# Substitutions in a nanobody against a cyanobacterial thiol-disulfide isomerase

The target was a thiol-disulfide isomerase from Cyanophyceae.

Target sequence: MKENSIENSTEVFEKVLLEKKEVHYTLRLYIAGTGLQSIVALKNLQKICDEYLPGKHELEVIDIYEQPERLQTENIVAIPTLLKVFPKPYQRIIGNFSDKQKVLTALGLI

Starting nanobody sequence: EVQLVESGGGLVQPGGSLRLSCAASGFTFAFYDVIGWVRRAPGKGEELVARLNLFDGSTSYADSVKGRFTISADISKNTAYLQMNSLRVEDTAVYYCARGNTWNSNSPSGFAYWGQGTLVTVSS

The two are predicted to dock like this:
């Protein structure tokens, strides 16, 4: 019976490095105007990103009253909507993101 | 019309200070805006020297200016500022105020609106 050797520990080490390779999230948040609903959504999202993606995310904030054409680009049908553009898979999350577990699951962070 | 208008540039000696202003007109800075100062030296590309997130007040600076430059904003005056201290000859450039909506980007491509620029010349 041949035993596993030091080579298996090297492969485990390489997997840990690959899993810890810096994955930069590309996120888009669609909001409607500058009112309280938009502020709440952005506050909730910021808390999640600061806790789980510190220095590892880019967030574009699209106000549909300023850029209404962007709705058709992403087929946005509800506001607020968060898109995870990268890493794959592409995901969308509708609402104000008060349910942290739901958002983390959709972002692939849990 | 939506405009960003820079002012406060000029000639200054090395070690001196300048304060640049960026007045927004035709729109009001929104809580989600990111304000940036980008410079272009002759024959060089664009360098994002300072960035301010209006939502949480966080800032970032290029290593070349860290500790010497400070970005700020006065929302009630719809104006952003760049305080430049301990100026060096290599700070000579046209300085642009820019506005965008992308947080945590290190690239000037994240800005959608740009001013026309103000020249800063640092020379003895």

Every structure and binding outcome here came from a computed prediction of the interface, not from measurement.

## Step 1: F31S

Relative to the starting design, F31S in the binder's CDR1 (numbered sequentially along the chain) was predicted to bind far worse. The phenylalanine had rested against target loop residue T34 and helix residues S38, I39 and L42. With serine, the binder could not be placed reliably, probably because a small polar side chain cannot cover this largely nonpolar patch.

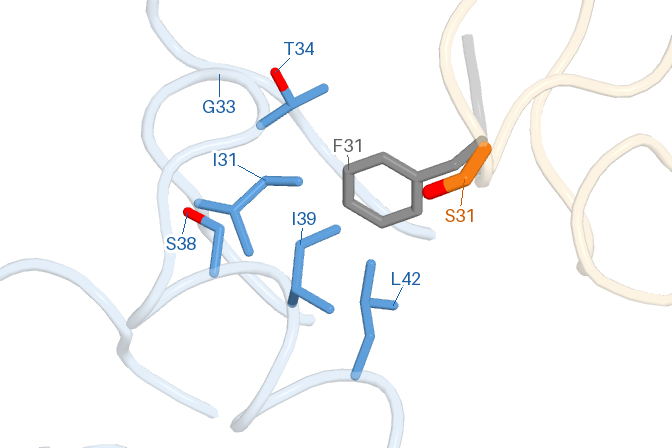
Binder F31S, with the old side chain in gray, the new one in orange and target residues, including T34, S38, I39 and L42, in blue. Only one of the repeated predictions is pictured each time, with dashes for its possible hydrogen bonds; the text counts only contacts that most of the models share.

## Step 2: F55M

F55M in the binder's CDR2 lowered predicted binding against the starting design. Phenylalanine had lain along the target helix at L42, K43 and Q46, whereas methionine reached only L42 and K43. Binder S105 also lost its hydrogen bond to target E58. Although hydrophobic, a flexible chain may cover the helix less well than a flat ring.

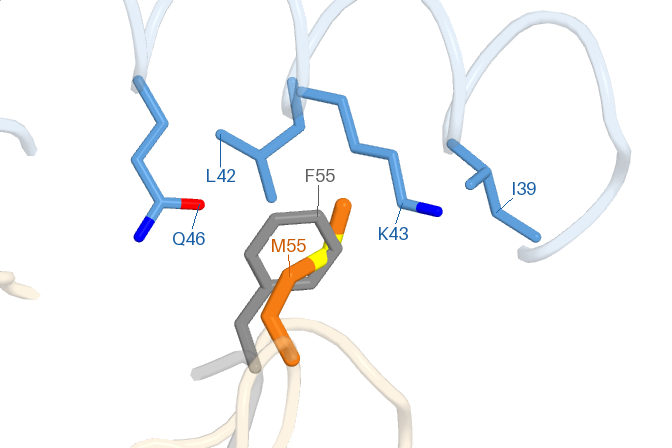
Binder F55M beside target I39, L42, K43 and Q46.

## Step 3: T102N

Predicted binding under T102N, in CDR3, was roughly preserved. Threonine had packed against target E58 and E60, while asparagine only grazed E58, L59 and E60. Binder S105 lost its hydrogen bond to target E58, but binder N104 gained packing there and a hydrogen bond to the target L59 backbone. These changes may have cancelled out, and the substitution was not kept.

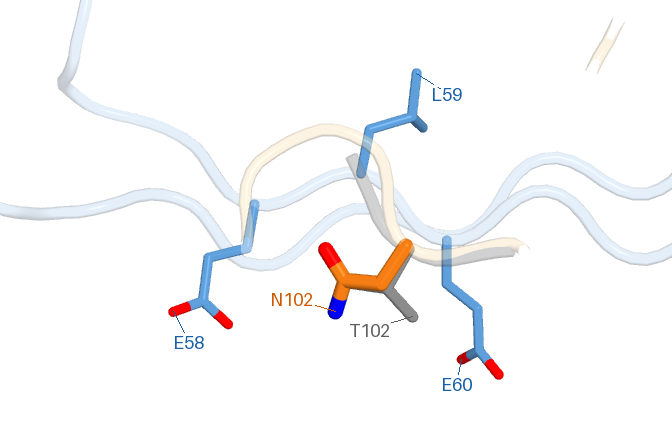
Binder T102N beside target E58, L59 and E60.

## Step 4: Y32N

Compared with the starting design, Y32N in CDR1 was expected to bind far worse. Tyrosine had covered target strand residues I31, V61 and D63 and formed a hydrogen bond to D63. The variant gave no dependable binding geometry. Asparagine can also form hydrogen bonds, but it presumably lacked the ring's reach and surface.

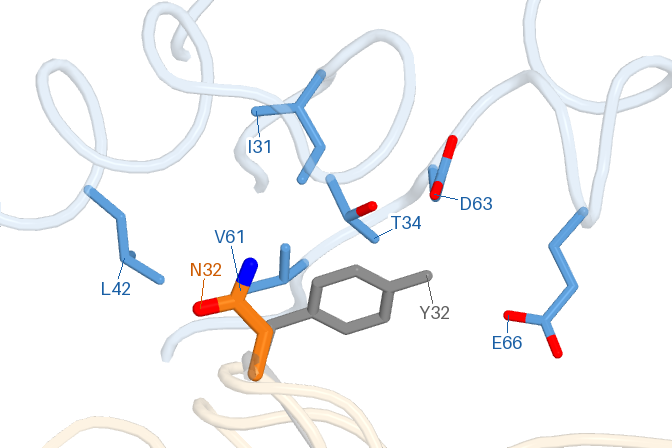
Binder Y32N, laid onto the earlier design's pose, near target I31, V61 and D63.

## Step 5: W103F

W103F in the binder's CDR3 raised predicted binding above that of the starting design. Like tryptophan, phenylalanine contacted target L42 and L59 and made a backbone-to-backbone hydrogen bond with L59, but it exchanged contact with target Q46 for V61. The smaller ring may have fitted better among the aliphatic side chains between helix and strand, although binder S105 lost its hydrogen bond to target E58. This variant became the best design so far, and W103F was carried forward.

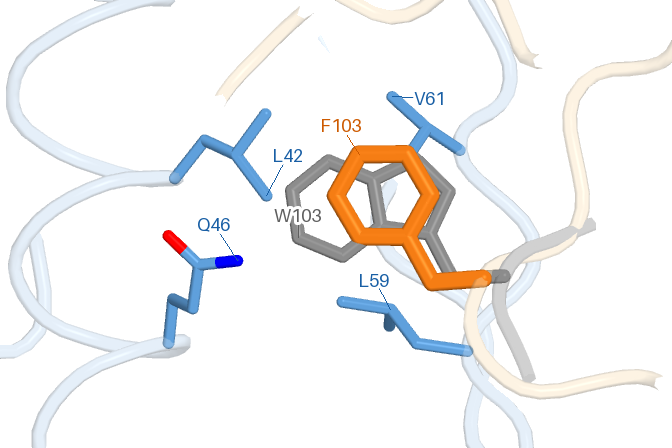
Binder W103F among target L42, Q46, L59 and V61.

## Step 6: R99G

Modelled binding under R99G, in CDR3, was severely impaired relative to the W103F design. Arginine had formed a salt bridge with target loop residue E66, and with glycine the binder's placement became uncertain. Loss of the charge pair was a likely cause, perhaps compounded by a more flexible backbone.

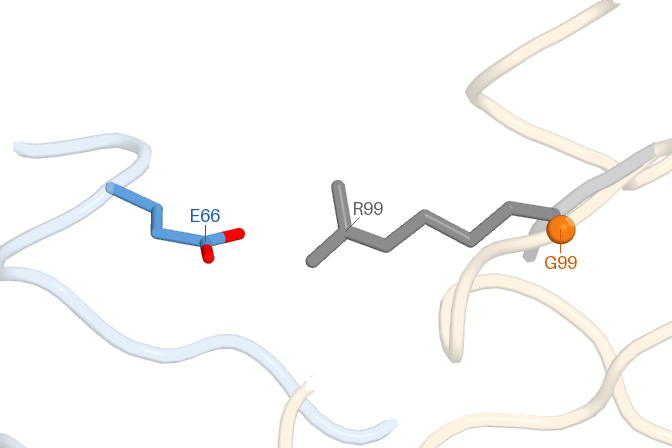
Binder R99G, laid onto the earlier design's pose, with target E66.

## Step 7: F55Y

Relative to the best design so far, F55Y was predicted to bind far worse. Tyrosine retained contact with target L42 and Q46 but lost K43. Binder D56 no longer hydrogen-bonded to target Q46, which now touched binder F103. Accommodating the added hydroxyl may have shifted CDR2 on the helix.

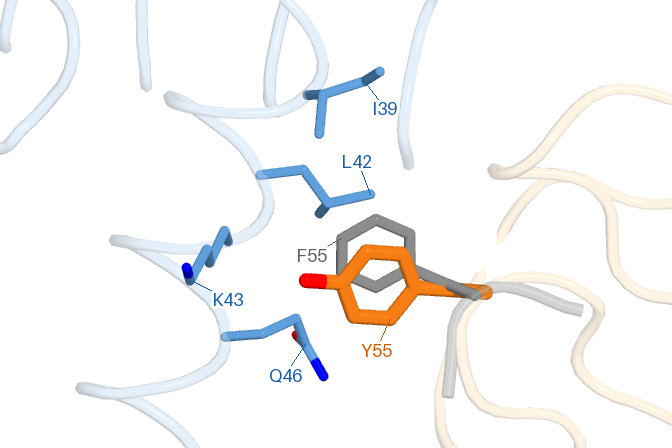
Binder F55Y beside target I39, L42, K43 and Q46.

## Step 8: N53W

N53W in the binder's CDR2 sent computed binding far below that of the best design so far. Asparagine had only brushed target Q46, and tryptophan found no lasting contact with the target. Binder N104 also stopped packing against target H57. These small changes did not account for so large a decline, although the bulky indole may have disturbed the binder's own loops.

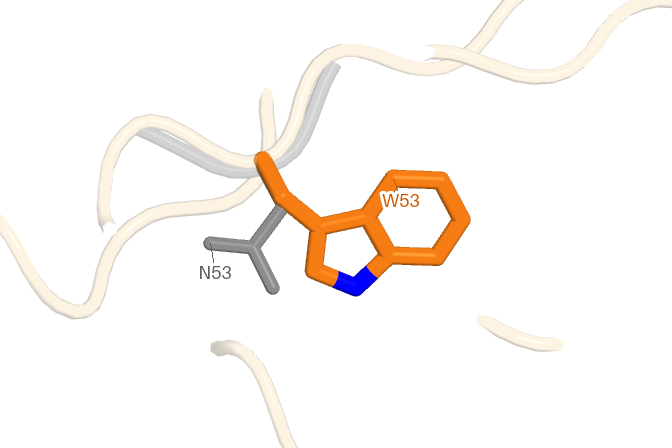
Binder N53W, with the old binder laid onto the new pose and no target residue close enough to draw.

## Step 9: F31A

Predicted binding under F31A was greatly impaired. The ring that had covered target T34, S38, I39 and L42 was gone, and no trustworthy arrangement of the complex emerged. Since nonpolar alanine fared much as serine had, the missing bulk probably mattered more than polarity.

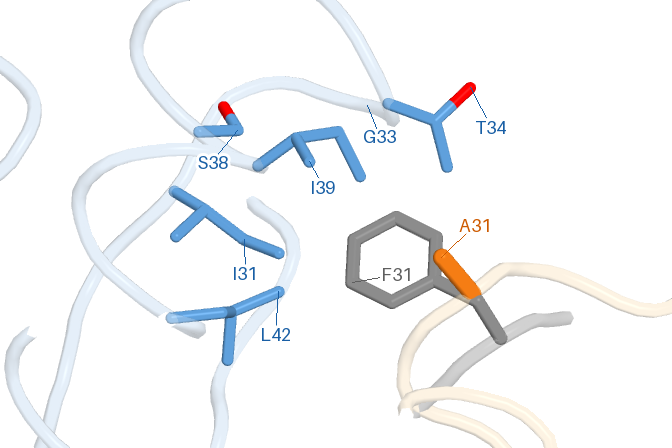
Binder F31A near target T34, S38, I39 and L42.

## Step 10: Y32W

Against the best design so far, Y32W was expected to bind worse. Tryptophan kept the packing against target I31, V61 and D63 and added G33 and T34, while binder F31 gained contact with target I31. However, the hydrogen bonds that tyrosine made to target D63 and E66 in the W103F design disappeared. Broader packing apparently could not replace them.

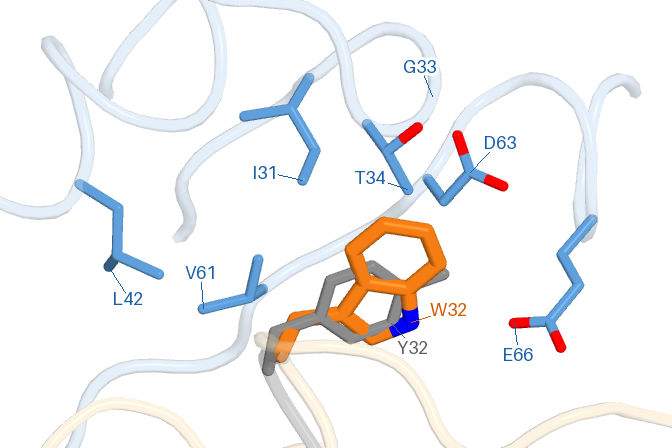
Binder Y32W with target I31, G33, T34, V61, D63 and E66.

## Step 11: R99N

R99N on the binder sharply reduced predicted binding against the best design so far. Neutral, shorter asparagine could not reproduce the salt bridge to target E66, and the variant was not docked with any certainty. Taken with R99G, this pointed to arginine's charge and reach, since glycine's flexibility could not explain both results.

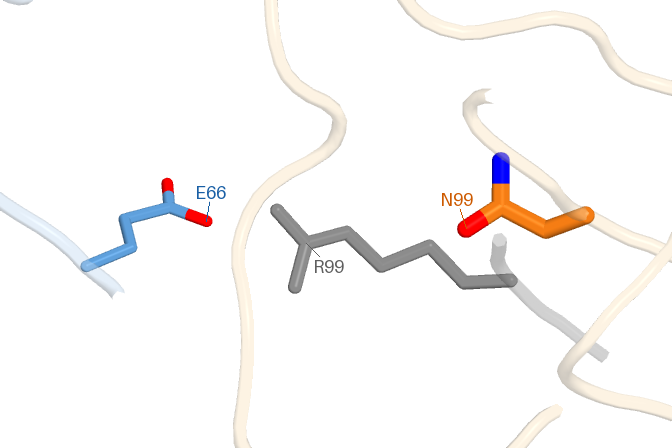
Binder R99N with target E66.

## Step 12: F55W

Computed binding under F55W was impaired. The larger ring still touched target L42 and K43 but traded Q46 for I39. As with F55Y, target Q46 lost its hydrogen bond to binder D56 and gained contact with binder F103. The indole seemed to sit further along the helix, at the expense of the CDR2 contacts with Q46.

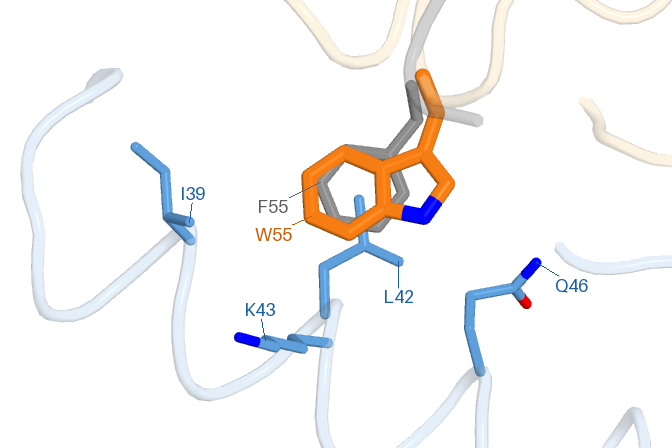
Binder F55W beside target I39, L42, K43 and Q46.

## Step 13: T102Y

Relative to the best design so far, T102Y was predicted to bind far worse. In that design threonine made only glancing contact with target E58, L59 and E60. Tyrosine packed against E60, but binder F103 exchanged target L59 for Q46, and binder N104 replaced its hydrogen bond to target H57 with one to that residue's backbone. The ring may thus have pulled its neighbours out of position along the target strand.

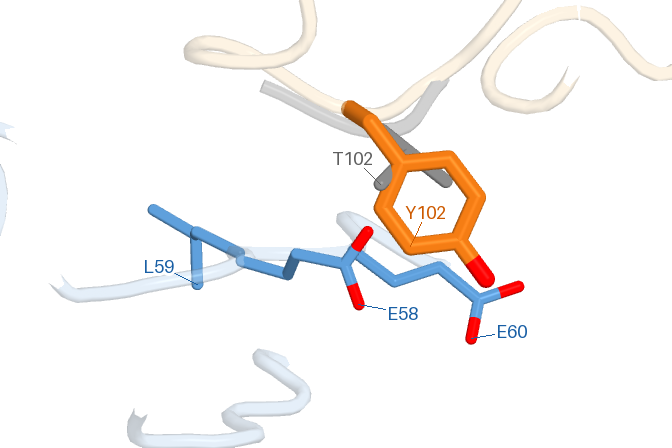
Binder T102Y beside target E58, L59 and E60.

## Step 14: F55L

F55L on the binder left modelled binding far below that of the best design so far. Leucine touched the same target residues as phenylalanine, namely L42, K43 and Q46. Elsewhere, binder D56 lost its hydrogen bond to target Q46, and binder F103 its packing against target L59. A branched side chain may have reached the same partners without supporting the surrounding geometry.

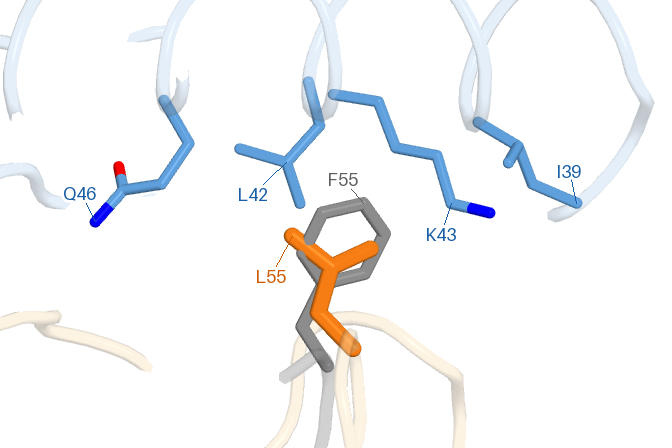
Binder F55L beside target I39, L42, K43 and Q46.

## Step 15: Y32F

Predicted binding under Y32F was strongly impaired. The ring still met target I31, V61 and D63 and added T34, but the hydrogen bonds to target D63 and E66 went with the hydroxyl. Target Q46 also lost its bond to binder D56 and came against binder F103. Together with Y32N and Y32W, this suggested that the site needed both ring and hydroxyl.

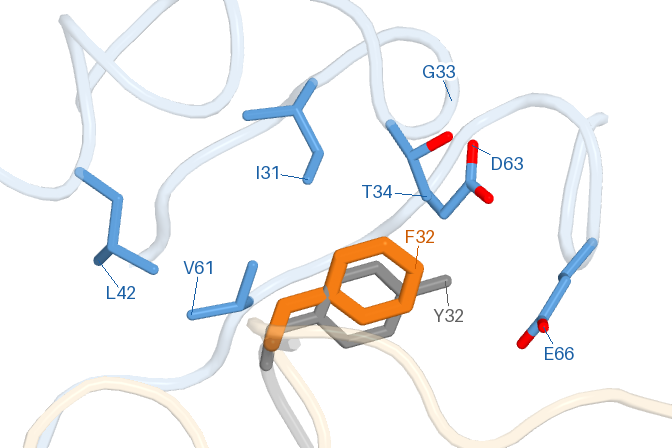
Binder Y32F with target I31, T34, V61, D63 and E66.

## Step 16: T102R

Compared with the best design so far, T102R was expected to bind far worse. Threonine had sat lightly against target E58, L59 and E60, where a positive charge might seem complementary, yet arginine yielded no reliable model of the complex. The contacts therefore offered no explanation, although T102Y had also hinted that bulk was poorly tolerated here.

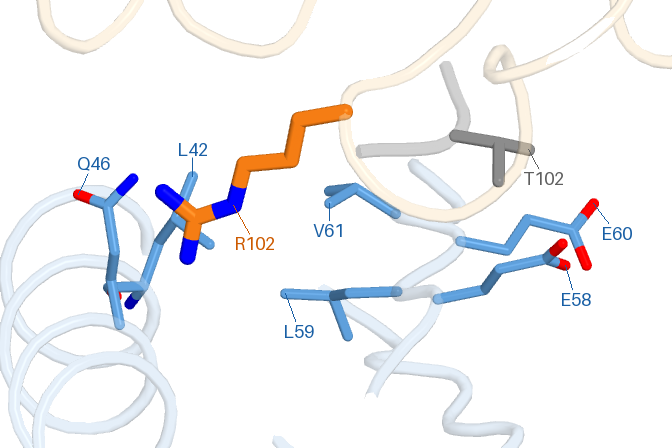
Binder T102R, laid onto the earlier design's pose, near target E58, L59 and E60.

## Step 17: F55E

F55E on the binder cut predicted binding steeply against the best design so far. Phenylalanine's packing against target L42, K43 and Q46 gave way to an ill-defined interface. Glutamate could in principle pair with target K43, but losing the ring and placing a charge beside L42 probably cost more.

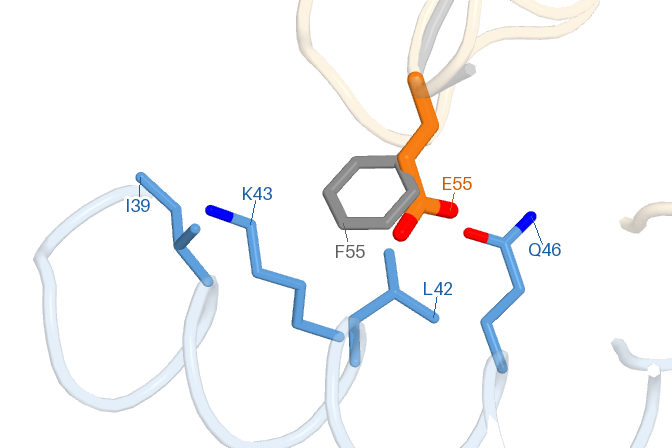
Binder F55E, laid onto the earlier design's pose, beside target I39, L42, K43 and Q46.

## Step 18: G110A

Predicted binding under G110A, in CDR3, was improved, and the substitution was kept. Neither glycine nor alanine made a persistent contact with the target, so the contacts did not explain the gain. Alanine restricts the backbone more than glycine and may have steadied the loop in its bound shape.

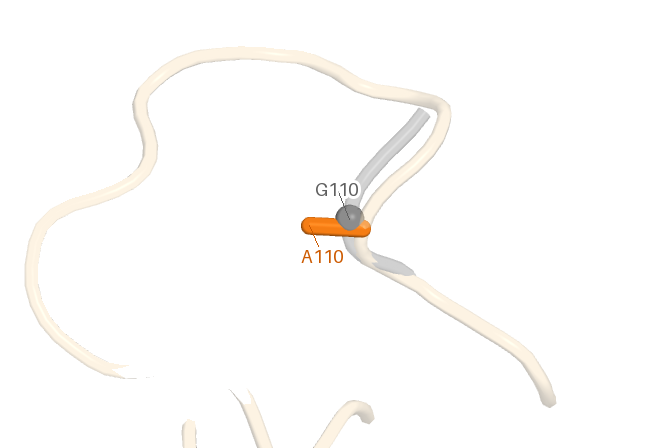
Binder G110A, with no target residue close enough to draw.

## W103F and G110A combined

The best design overall carried W103F and G110A. It was predicted to bind far better than the starting design, and its interface was modelled with confidence.

Final sequence: EVQLVESGGGLVQPGGSLRLSCAASGFTFAFYDVIGWVRRAPGKGEELVARLNLFDGSTSYADSVKGRFTISADISKNTAYLQMNSLRVEDTAVYYCARGNTFNSNSPSAFAYWGQGTLVTVSS

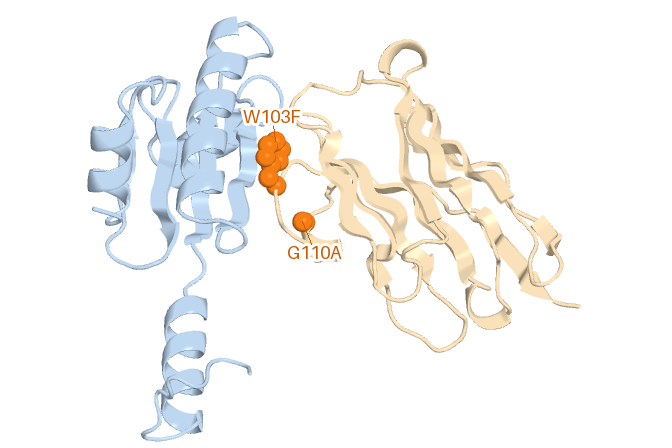
The final complex, with the target in pale blue, the binder in pale orange and the side chains from W103F and G110A as orange spheres.

The predictions favored aromatic rings of the right size around target L42. Binder F31 covered the adjoining loop and helix, and small side chains could not replace it. Binder F55 suited the helix better than methionine, leucine, tyrosine, tryptophan or glutamate. At binder position 103, phenylalanine was preferred to tryptophan and lay among target L42, L59 and V61.

At the acidic target residues D63 and E66, the predictions favored a tyrosine at binder position 32, supplying both packing and a hydrogen-bonding hydroxyl, and an arginine at 99 for the salt bridge. Binder N101 and F103 paired through their backbones with target V61 and L59, while binder D56 and N104 hydrogen-bonded to target Q46 and H57. Binder positions 56, 101 and 104 were never varied, so their side-chain preferences remained untested.

Away from the main contacts, the predictions favored alanine over glycine at binder position 110 and a compact threonine or asparagine at 102. They argued against large side chains at binder positions 53 and 102, even where extra packing or a complementary charge looked attractive.